# Fitting an antibody Fv to a flavin reductase family protein

How do you bind a surface where carboxylates and an arginine sit among prolines and other nonpolar side chains? This site, on a flavin reductase family protein from Actinomycetes, posed that problem: covering nonpolar surface generally helps, but taking water away from unpaired charges is costly.

All structures and effects on binding were computed rather than measured, with each outcome reflecting a model's assessment of the predicted interface.

Target: MTANVDERPIASSLRRTARRFATGVTVVAVRRGAETYGLTANSFLTLSLEPPLIGVSVTARGRMRRLTEPGGHFGVSILCGHQHEYAQHFAAHARAGLPPHLPPLITDGTPAPLVPGCAAYFVCRIEHIYPVGDHDLIVGEVIECDAPNLEEPPLIFLDGGYRTAGDEVSDD

Starting Fv: VH: EVQLQESGPSLVKPSQTLSLTCSVTGDFIYISGQSWIRKFPGNKLEYMGYILIFGTTYYHPSLKSRISITRDTSKNQHYLQLSSVTTEDTATYYCANLVLGYWGEGTLVTVSA VL: DIVLTQSPATLSVTPGDSVSLSCRASQSVGMRLHWYQQKSHESPRLLIKYANQLESGIPSRFSGSGSGTDFTLSINSVETEDFGMYFCQQSYTPNKTFGGGTKLEIK

Predicted complex (target, then binder):
Amino acid sequence: MTANVDERPIASSLRRTARRFATGVTVVAVRRGAETYGLTANSFLTLSLEPPLIGVSVTARGRMRRLTEPGGHFGVSILCGHQHEYAQHFAAHARAGLPPHLPPLITDGTPAPLVPGCAAYFVCRIEHIYPVGDHDLIVGEVIECDAPNLEEPPLIFLDGGYRTAGDEVSDD
Amino acid sequence: EVQLQESGPSLVKPSQTLSLTCSVTGDFIYISGQSWIRKFPGNKLEYMGYILIFGTTYYHPSLKSRISITRDTSKNQHYLQLSSVTTEDTATYYCANLVLGYWGEGTLVTVSA
Amino acid sequence: DIVLTQSPATLSVTPGDSVSLSCRASQSVGMRLHWYQQKSHESPRLLIKYANQLESGIPSRFSGSGSGTDFTLSINSVETEDFGMYFCQQSYTPNKTFGGGTKLEIK
């Protein structure tokens, strides 16, 4: 019945397996008072067109979750390929500020911080937060979105690494 | 609460440029997504255009040659300019955030010699 | 431009009556149809967004229905503060358009 087999925990297998699913890369950002906080995430998804809703999954006990509540705001910036340093920075627990060559997040004129020069962005009002195991799904109504840099290739996360998009697959 | 207030001249001569300011105040400042709308005598409303956080604009095609919408995020203001006005541009002008449903009080602008 | 046609142009009612206001679009706007109220000398006030979603702070006697080309704003048991102009607005195209309005007045 039982085999004496060294089985990997399902959680680590899930992480490895999921990395085969290529995703874009986002920085999810919030502002509380004078504090800004950003978090690199690939858990972005569109949920509804009418009303316009998006979602981001964050760890339930993480700092991003503690800074979010219904009625609050958050920004989602889809990164360009040349912006991988923003992704590295907001994925790390480093306490240092952004490298000097990276422009700071845009906070003026927006209820939530955005990455300057991003491929596309969403500014959202939080409608619901749903517990989902060890993560919470933050659902936001989109109050503004745009794709100001359509000619820039997006940043891709695949196999645990950052990449840029290759050439379009053609029928010719 | 967010409040919007239009300001500018109430009388403009034909062929001149109409310039209006929208000032944004309140609990949070959201300059982007701001639109200009005008209401003609007879209660017809016309959407004029908008400006987004990174400066992308949309202008109604009938106005595209004459309209400019800009913003100054440091002053929490956005601006409407409409050039080469005629008496047909006489209207009450509103700034509004149509996504959040906030409108200013409106300002009547009369174009006459 | 998408033309929004509102009917009737004027609706005279007694407080306590229930009423329905119509907005018809010249082509489909999906659910991207919104309703505003404007009383004399006041700014427009958003009532209903996305055809049927009641805006926060708006009394539950207001409701919206419809999709595509035919939309209805309903007021269940009109109160004296409800008299004024009502107009619809579509956001399906970047060139947003407004209806001509319905005046709700006391009989």

Numbering is sequential along each chain and follows no antibody scheme.

## Variant 1

The substitutions were heavy-chain valine 99 to isoleucine and light-chain glutamine 53 to glycine. The original residues touched target Ile143 and Pro51, respectively. Per the prediction, the pair appeared neutral, so the starting design remained the current lead.

Ile99 kept its contact and Gly53 had none, while heavy-chain Phe28 and Ile29 gained contacts with target Pro111 and Thr110. Gains and losses may have cancelled.

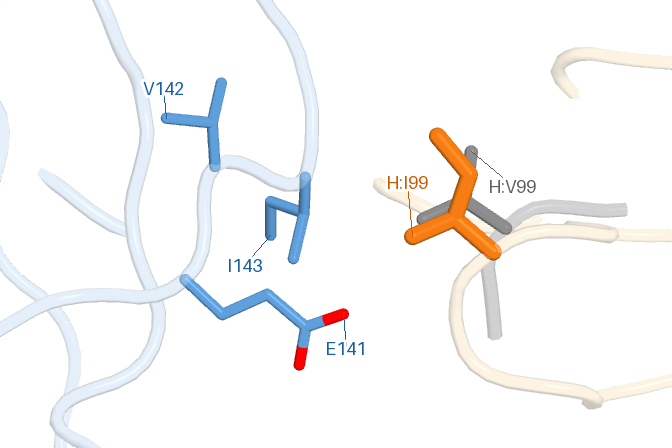
Heavy-chain valine 99 to isoleucine near target Ile143, with the old side chain gray, the new one orange and target residues blue. These views use one predicted model apiece and draw its polar contacts as dashes; a bond that most other predictions lack is treated as absent in the text.

## Variant 2

Light-chain arginine 32 to serine (CDR-L1) came with glutamine 53 to tyrosine (CDR-L2). Arg32 had salt-bridged target Glu50 and hydrogen-bonded to the Leu49 backbone, while Gln53 touched target Pro51. With this pair, predicted binding got better, and both were carried forward.

Ser32 hydrogen-bonded to Glu50, and Tyr53 lay against Pro51. Aromatic rings suit proline, which may explain the gain, but neither substitution was tested alone.

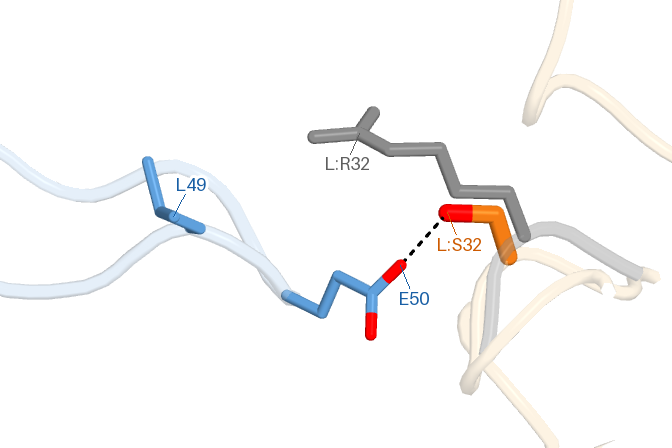
Light-chain arginine 32 to serine near target Leu49 and Glu50.

## Variant 3

Heavy-chain phenylalanine 28 to tyrosine accompanied light-chain tyrosine 53 to phenylalanine. In the current lead, Phe28 had no consistent partner and Tyr53 touched target Pro51. The modelled variant bound about as favorably as the lead and was set aside.

Tyr28 reached target His73, and Phe53 retained Pro51, suggesting that the hydroxyl at 53 was dispensable.

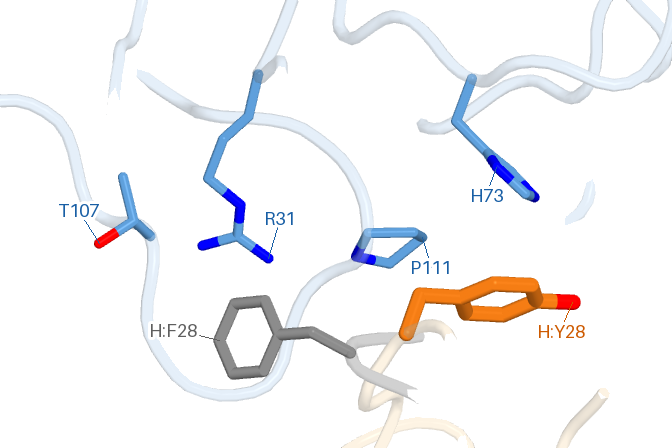
Heavy-chain phenylalanine 28 to tyrosine near target His73 and Pro111.

## Variant 4

Light-chain lysine 49 to arginine altered a framework residue that salt-bridged target Glu141, close to the like-charged target Arg125. Predicted affinity hardly departed from the current lead's, so lysine stayed.

Arg49 paired with both Glu141 and target Glu127, but continued repulsion from Arg125 may have limited the benefit.

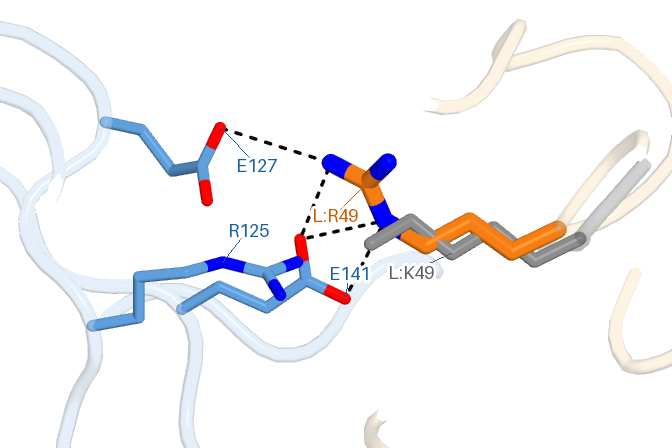
Light-chain lysine 49 to arginine near target Arg125, Glu127 and Glu141.

## Variant 5

Heavy-chain leucine 100 to isoleucine was paired with light-chain tyrosine 92 to valine. Leu100 had rested on target Ile143, and Tyr92 grazed target Glu50. Computed binding appeared unaffected, and neither was kept.

Ile100 preserved the nonpolar contact, and Val92 gave up only a marginal one. Heavy-chain Tyr30 also lost target Thr110, apparently at little cost.

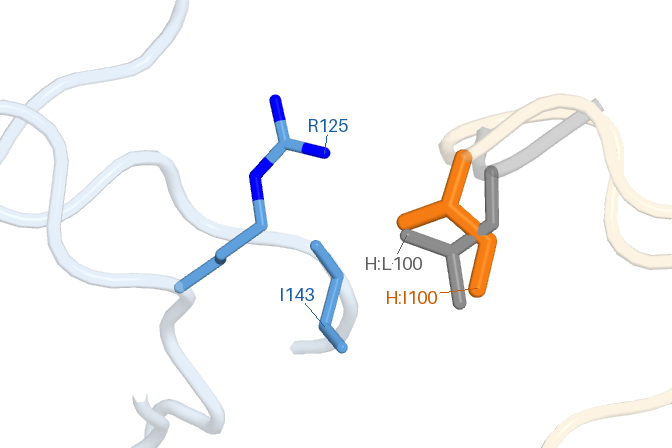
Heavy-chain leucine 100 to isoleucine near target Arg125 and Ile143.

## Variant 6

Light-chain glycine 30 to arginine added a side chain where CDR-L1 only brushed target Glu50. Here, expected binding stayed about where it was, and glycine remained.

Arg30 salt-bridged Glu50. In the heavy chain, Ser32 gained a hydrogen bond to target Glu144, while Tyr30 lost target Thr110. The new bridge may merely have repaid the cost of desolvating its charges.

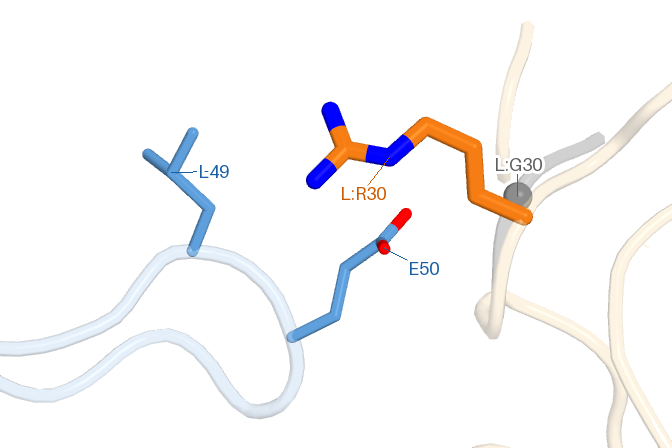
Light-chain glycine 30 to arginine near target Leu49 and Glu50.

## Variant 7

Heavy-chain leucine 100 to glutamate put a charge on a CDR-H3 residue lying against target Ile143. This variant was predicted to bind less favorably than the current lead and was dropped.

Glu100 salt-bridged target Arg125 and still touched Ile143. Holding a carboxylate against that nonpolar side chain, where leucine and isoleucine were tolerated, probably cost more than the bridge returned.

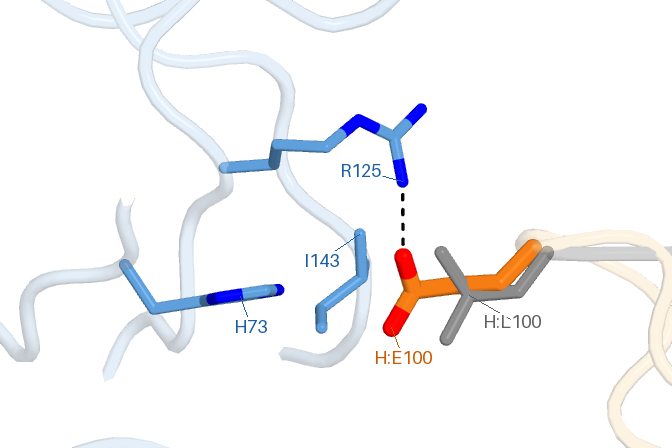
Heavy-chain leucine 100 to glutamate near target Arg125 and Ile143.

## Variant 8

Light-chain lysine 49 to leucine came with light-chain glutamate 55 to valine. Lys49 had paired with target Glu141, while Glu55 scarcely reached target Arg125. Predicted affinity declined steeply from the current lead's, and both were discarded.

Neither new residue held a target contact. Losing the Glu141 salt bridge was a plausible cause, although the two effects were not separated.

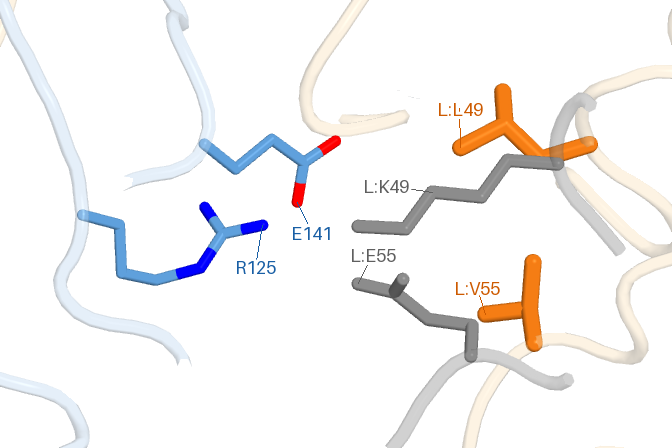
Light-chain lysine 49 to leucine and glutamate 55 to valine near target Arg125 and Glu141.

## Variant 9

Light-chain lysine 49 to arginine returned alongside tyrosine 50 to glutamine in CDR-L2. Lys49 had bridged to target Glu141, and Tyr50 covered target Glu50, Pro51 and Pro52. The pair appeared to compromise predicted binding severely and was rejected.

Arg49 kept the bridge, but Gln50 only skimmed the prolines, and light-chain Ser32 lost its hydrogen bond to Glu50. Since Arg49 alone had been neutral, the missing ring was the likely cause.

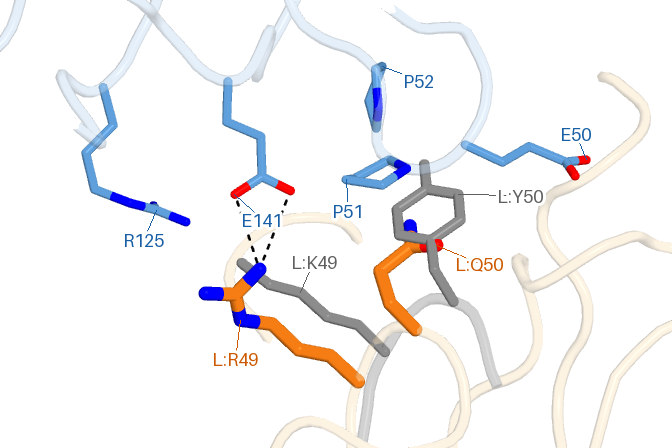
Light-chain lysine 49 to arginine and tyrosine 50 to glutamine near target Pro51, Pro52 and Glu141.

## Variant 10

Light-chain methionine 31 to arginine changed a residue that touched target Glu50 and hydrogen-bonded to it through the backbone. As for computed binding, it stayed level, so methionine was retained.

Arg31 made the same contacts without adding a salt bridge, suggesting that the backbone mattered most here.

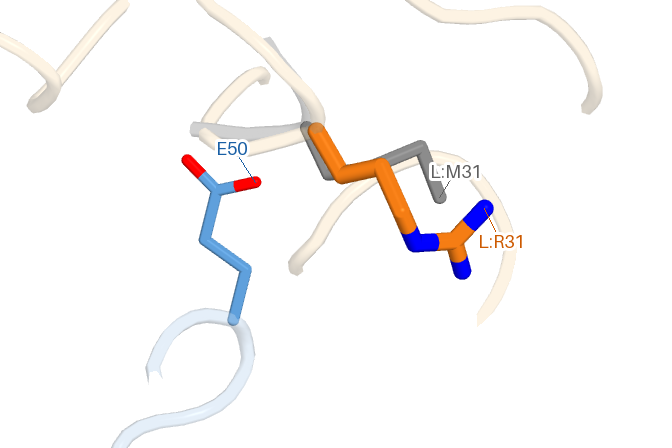
Light-chain methionine 31 to arginine near target Glu50.

## Variant 11

Heavy-chain tyrosine 30 to lysine accompanied heavy-chain leucine 52 to asparagine. Tyr30 had lain along target Gly109, Thr110 and Pro111, and Leu52 against target Glu144 and Asp146. The variant's predicted binding was less favorable than the current lead's, and neither substitution was kept.

Lys30 barely reached Pro111. Asn52 still touched Glu144 and hydrogen-bonded to target Tyr121 and Asp146. Nearby, heavy-chain Ile53 gained target Val123, but heavy-chain Thr56 lost its bond to Asp146. Lost packing may have outweighed the new contacts, with either substitution responsible.

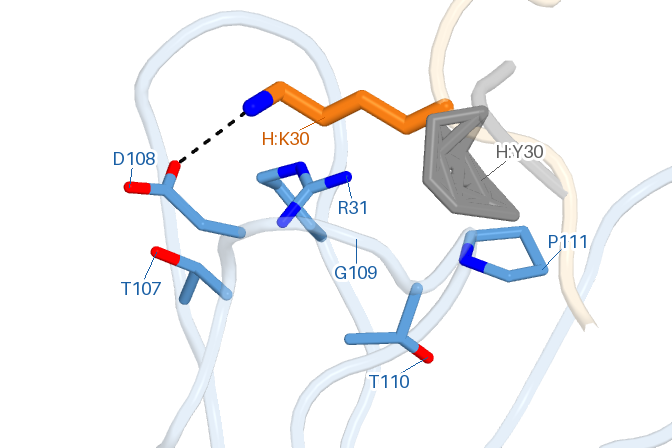
Heavy-chain tyrosine 30 to lysine near target Gly109, Thr110 and Pro111.

## Variant 12

Heavy-chain glycine 101 to glutamate changed a CDR-H3 position with no consistent target contact. Predicted affinity improved over the current lead's, and the substitution was carried forward.

Glu101 salt-bridged target Arg125. Heavy-chain Leu98 gained target Glu144, while Leu100 let go of target Ile143. Unlike Glu100, this carboxylate reached Arg125 without lying against Ile143, which probably explained the difference.

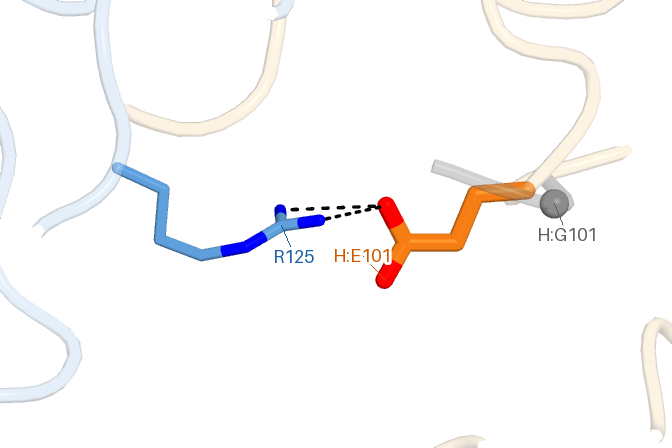
Heavy-chain glycine 101 to glutamate near target Arg125.

## Variant 13

Light-chain tyrosine 50 to asparagine replaced the ring over target Glu50, Pro51 and Pro52. According to the prediction, binding suffered badly, so tyrosine stayed.

Asn50 made only glancing contact with Pro51 and target Glu141, and light-chain Tyr53 lost Pro51 too. As with glutamine, an amide seemed too small and polar to cover the prolines.

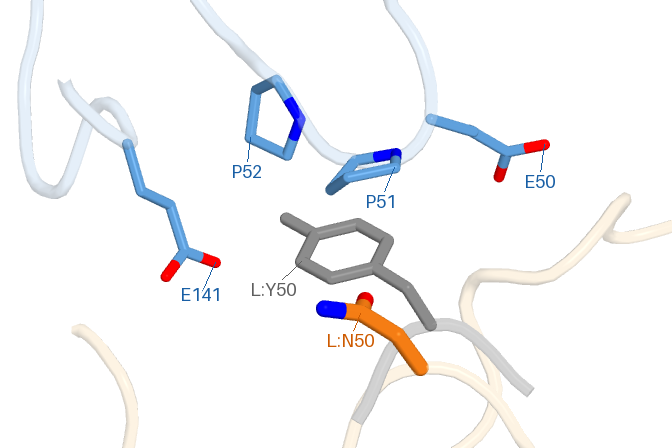
Light-chain tyrosine 50 to asparagine near target Glu50, Pro51 and Pro52.

## Variant 14

Heavy-chain isoleucine 29 to histidine (CDR-H1) came with threonine 56 to arginine (CDR-H2). Ile29 had touched target His73 and Pro111, and Thr56 hydrogen-bonded to target Asp146. This time, modelled binding got better, and both entered the current lead.

His29 had no lasting contact, whereas Arg56 lay against Asp146 and salt-bridged it, and heavy-chain Phe54 gained target Pro148. The charge pair was a plausible explanation, though it was never isolated.

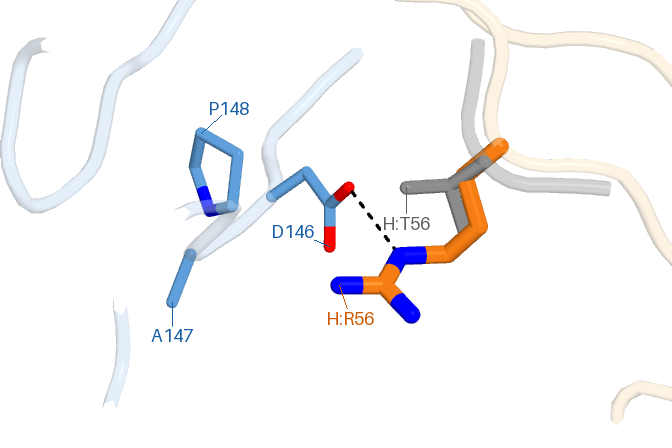
Heavy-chain threonine 56 to arginine near target Asp146 and Pro148.

## Variant 15

Heavy-chain isoleucine 53 to valine shortened a side chain touching target Thr110, Leu114 and Glu144. In the modelled complex, the variant bound about as favorably as the current lead, which was retained.

Val53 lost Leu114, and heavy-chain Phe54 lost target Pro148. The remaining packing and a preserved backbone hydrogen bond to Glu144 apparently sufficed.

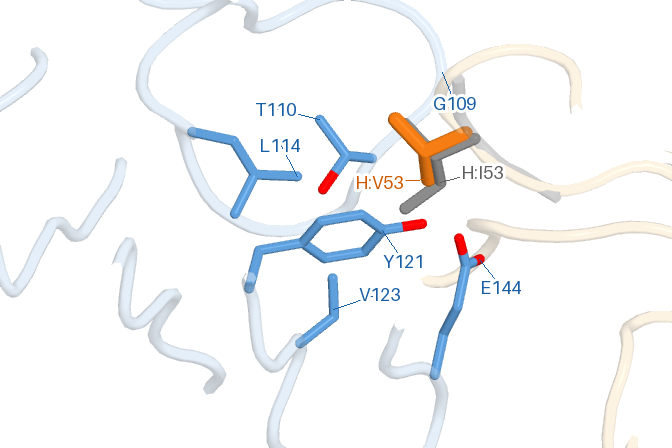
Heavy-chain isoleucine 53 to valine near target Thr110, Leu114 and Glu144.

## Variant 16

Light-chain methionine 31 to leucine revisited the residue beside target Glu50. Predicted affinity showed no real departure from the current lead's, and methionine stayed.

Leu31 kept both the packing and the backbone hydrogen bond, again suggesting a tolerant position.

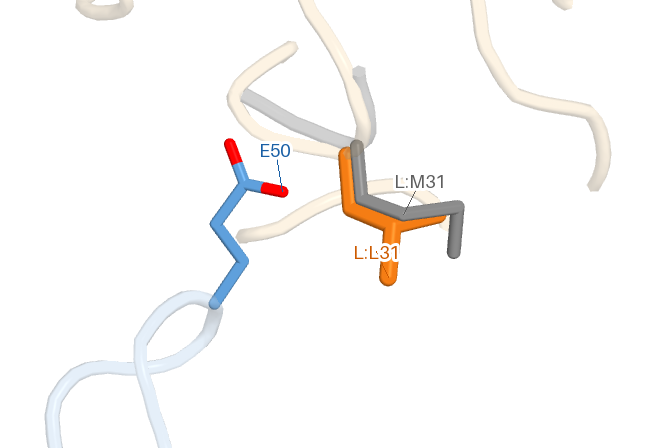
Light-chain methionine 31 to leucine near target Glu50.

## What this target wants from a binder

Variant 14 was the best overall, with far better predicted binding than the start. It carried heavy-chain His29, Arg56 and Glu101, plus light-chain Ser32 and Tyr53.

Final Fv: VH: EVQLQESGPSLVKPSQTLSLTCSVTGDFHYISGQSWIRKFPGNKLEYMGYILIFGRTYYHPSLKSRISITRDTSKNQHYLQLSSVTTEDTATYYCANLVLEYWGEGTLVTVSA VL: DIVLTQSPATLSVTPGDSVSLSCRASQSVGMSLHWYQQKSHESPRLLIKYANYLESGIPSRFSGSGSGTDFTLSINSVETEDFGMYFCQQSYTPNKTFGGGTKLEIK

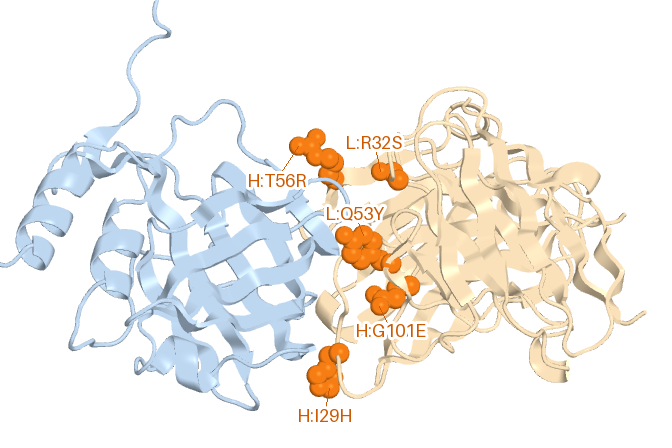
The final complex, with the target pale blue, the binder pale orange and side chains that differ from the start as orange spheres.

The predictions favor aromatic cover for target Pro51 and Pro52, supplied by light-chain Tyr50 and a second ring at 53. They also favor well-placed countercharges: light-chain lysine or arginine 49 for target Glu141, heavy-chain Glu101 for target Arg125, and probably heavy-chain Arg56 for target Asp146. Heavy-chain positions 52 to 54 provided nonpolar packing, while the backbones of heavy-chain 33 and 53 hydrogen-bonded to target Glu144. For target Glu50, hydrogen bonds from light-chain 31 and 32 seemed enough.

The predictions argue against amides at light-chain 50, glutamate at heavy-chain 100, removing the charges at light-chain 49 and 55 together, and combining heavy-chain Lys30 with Asn52. An added salt bridge was no guarantee, and its value appeared to depend on what surrounded the charge.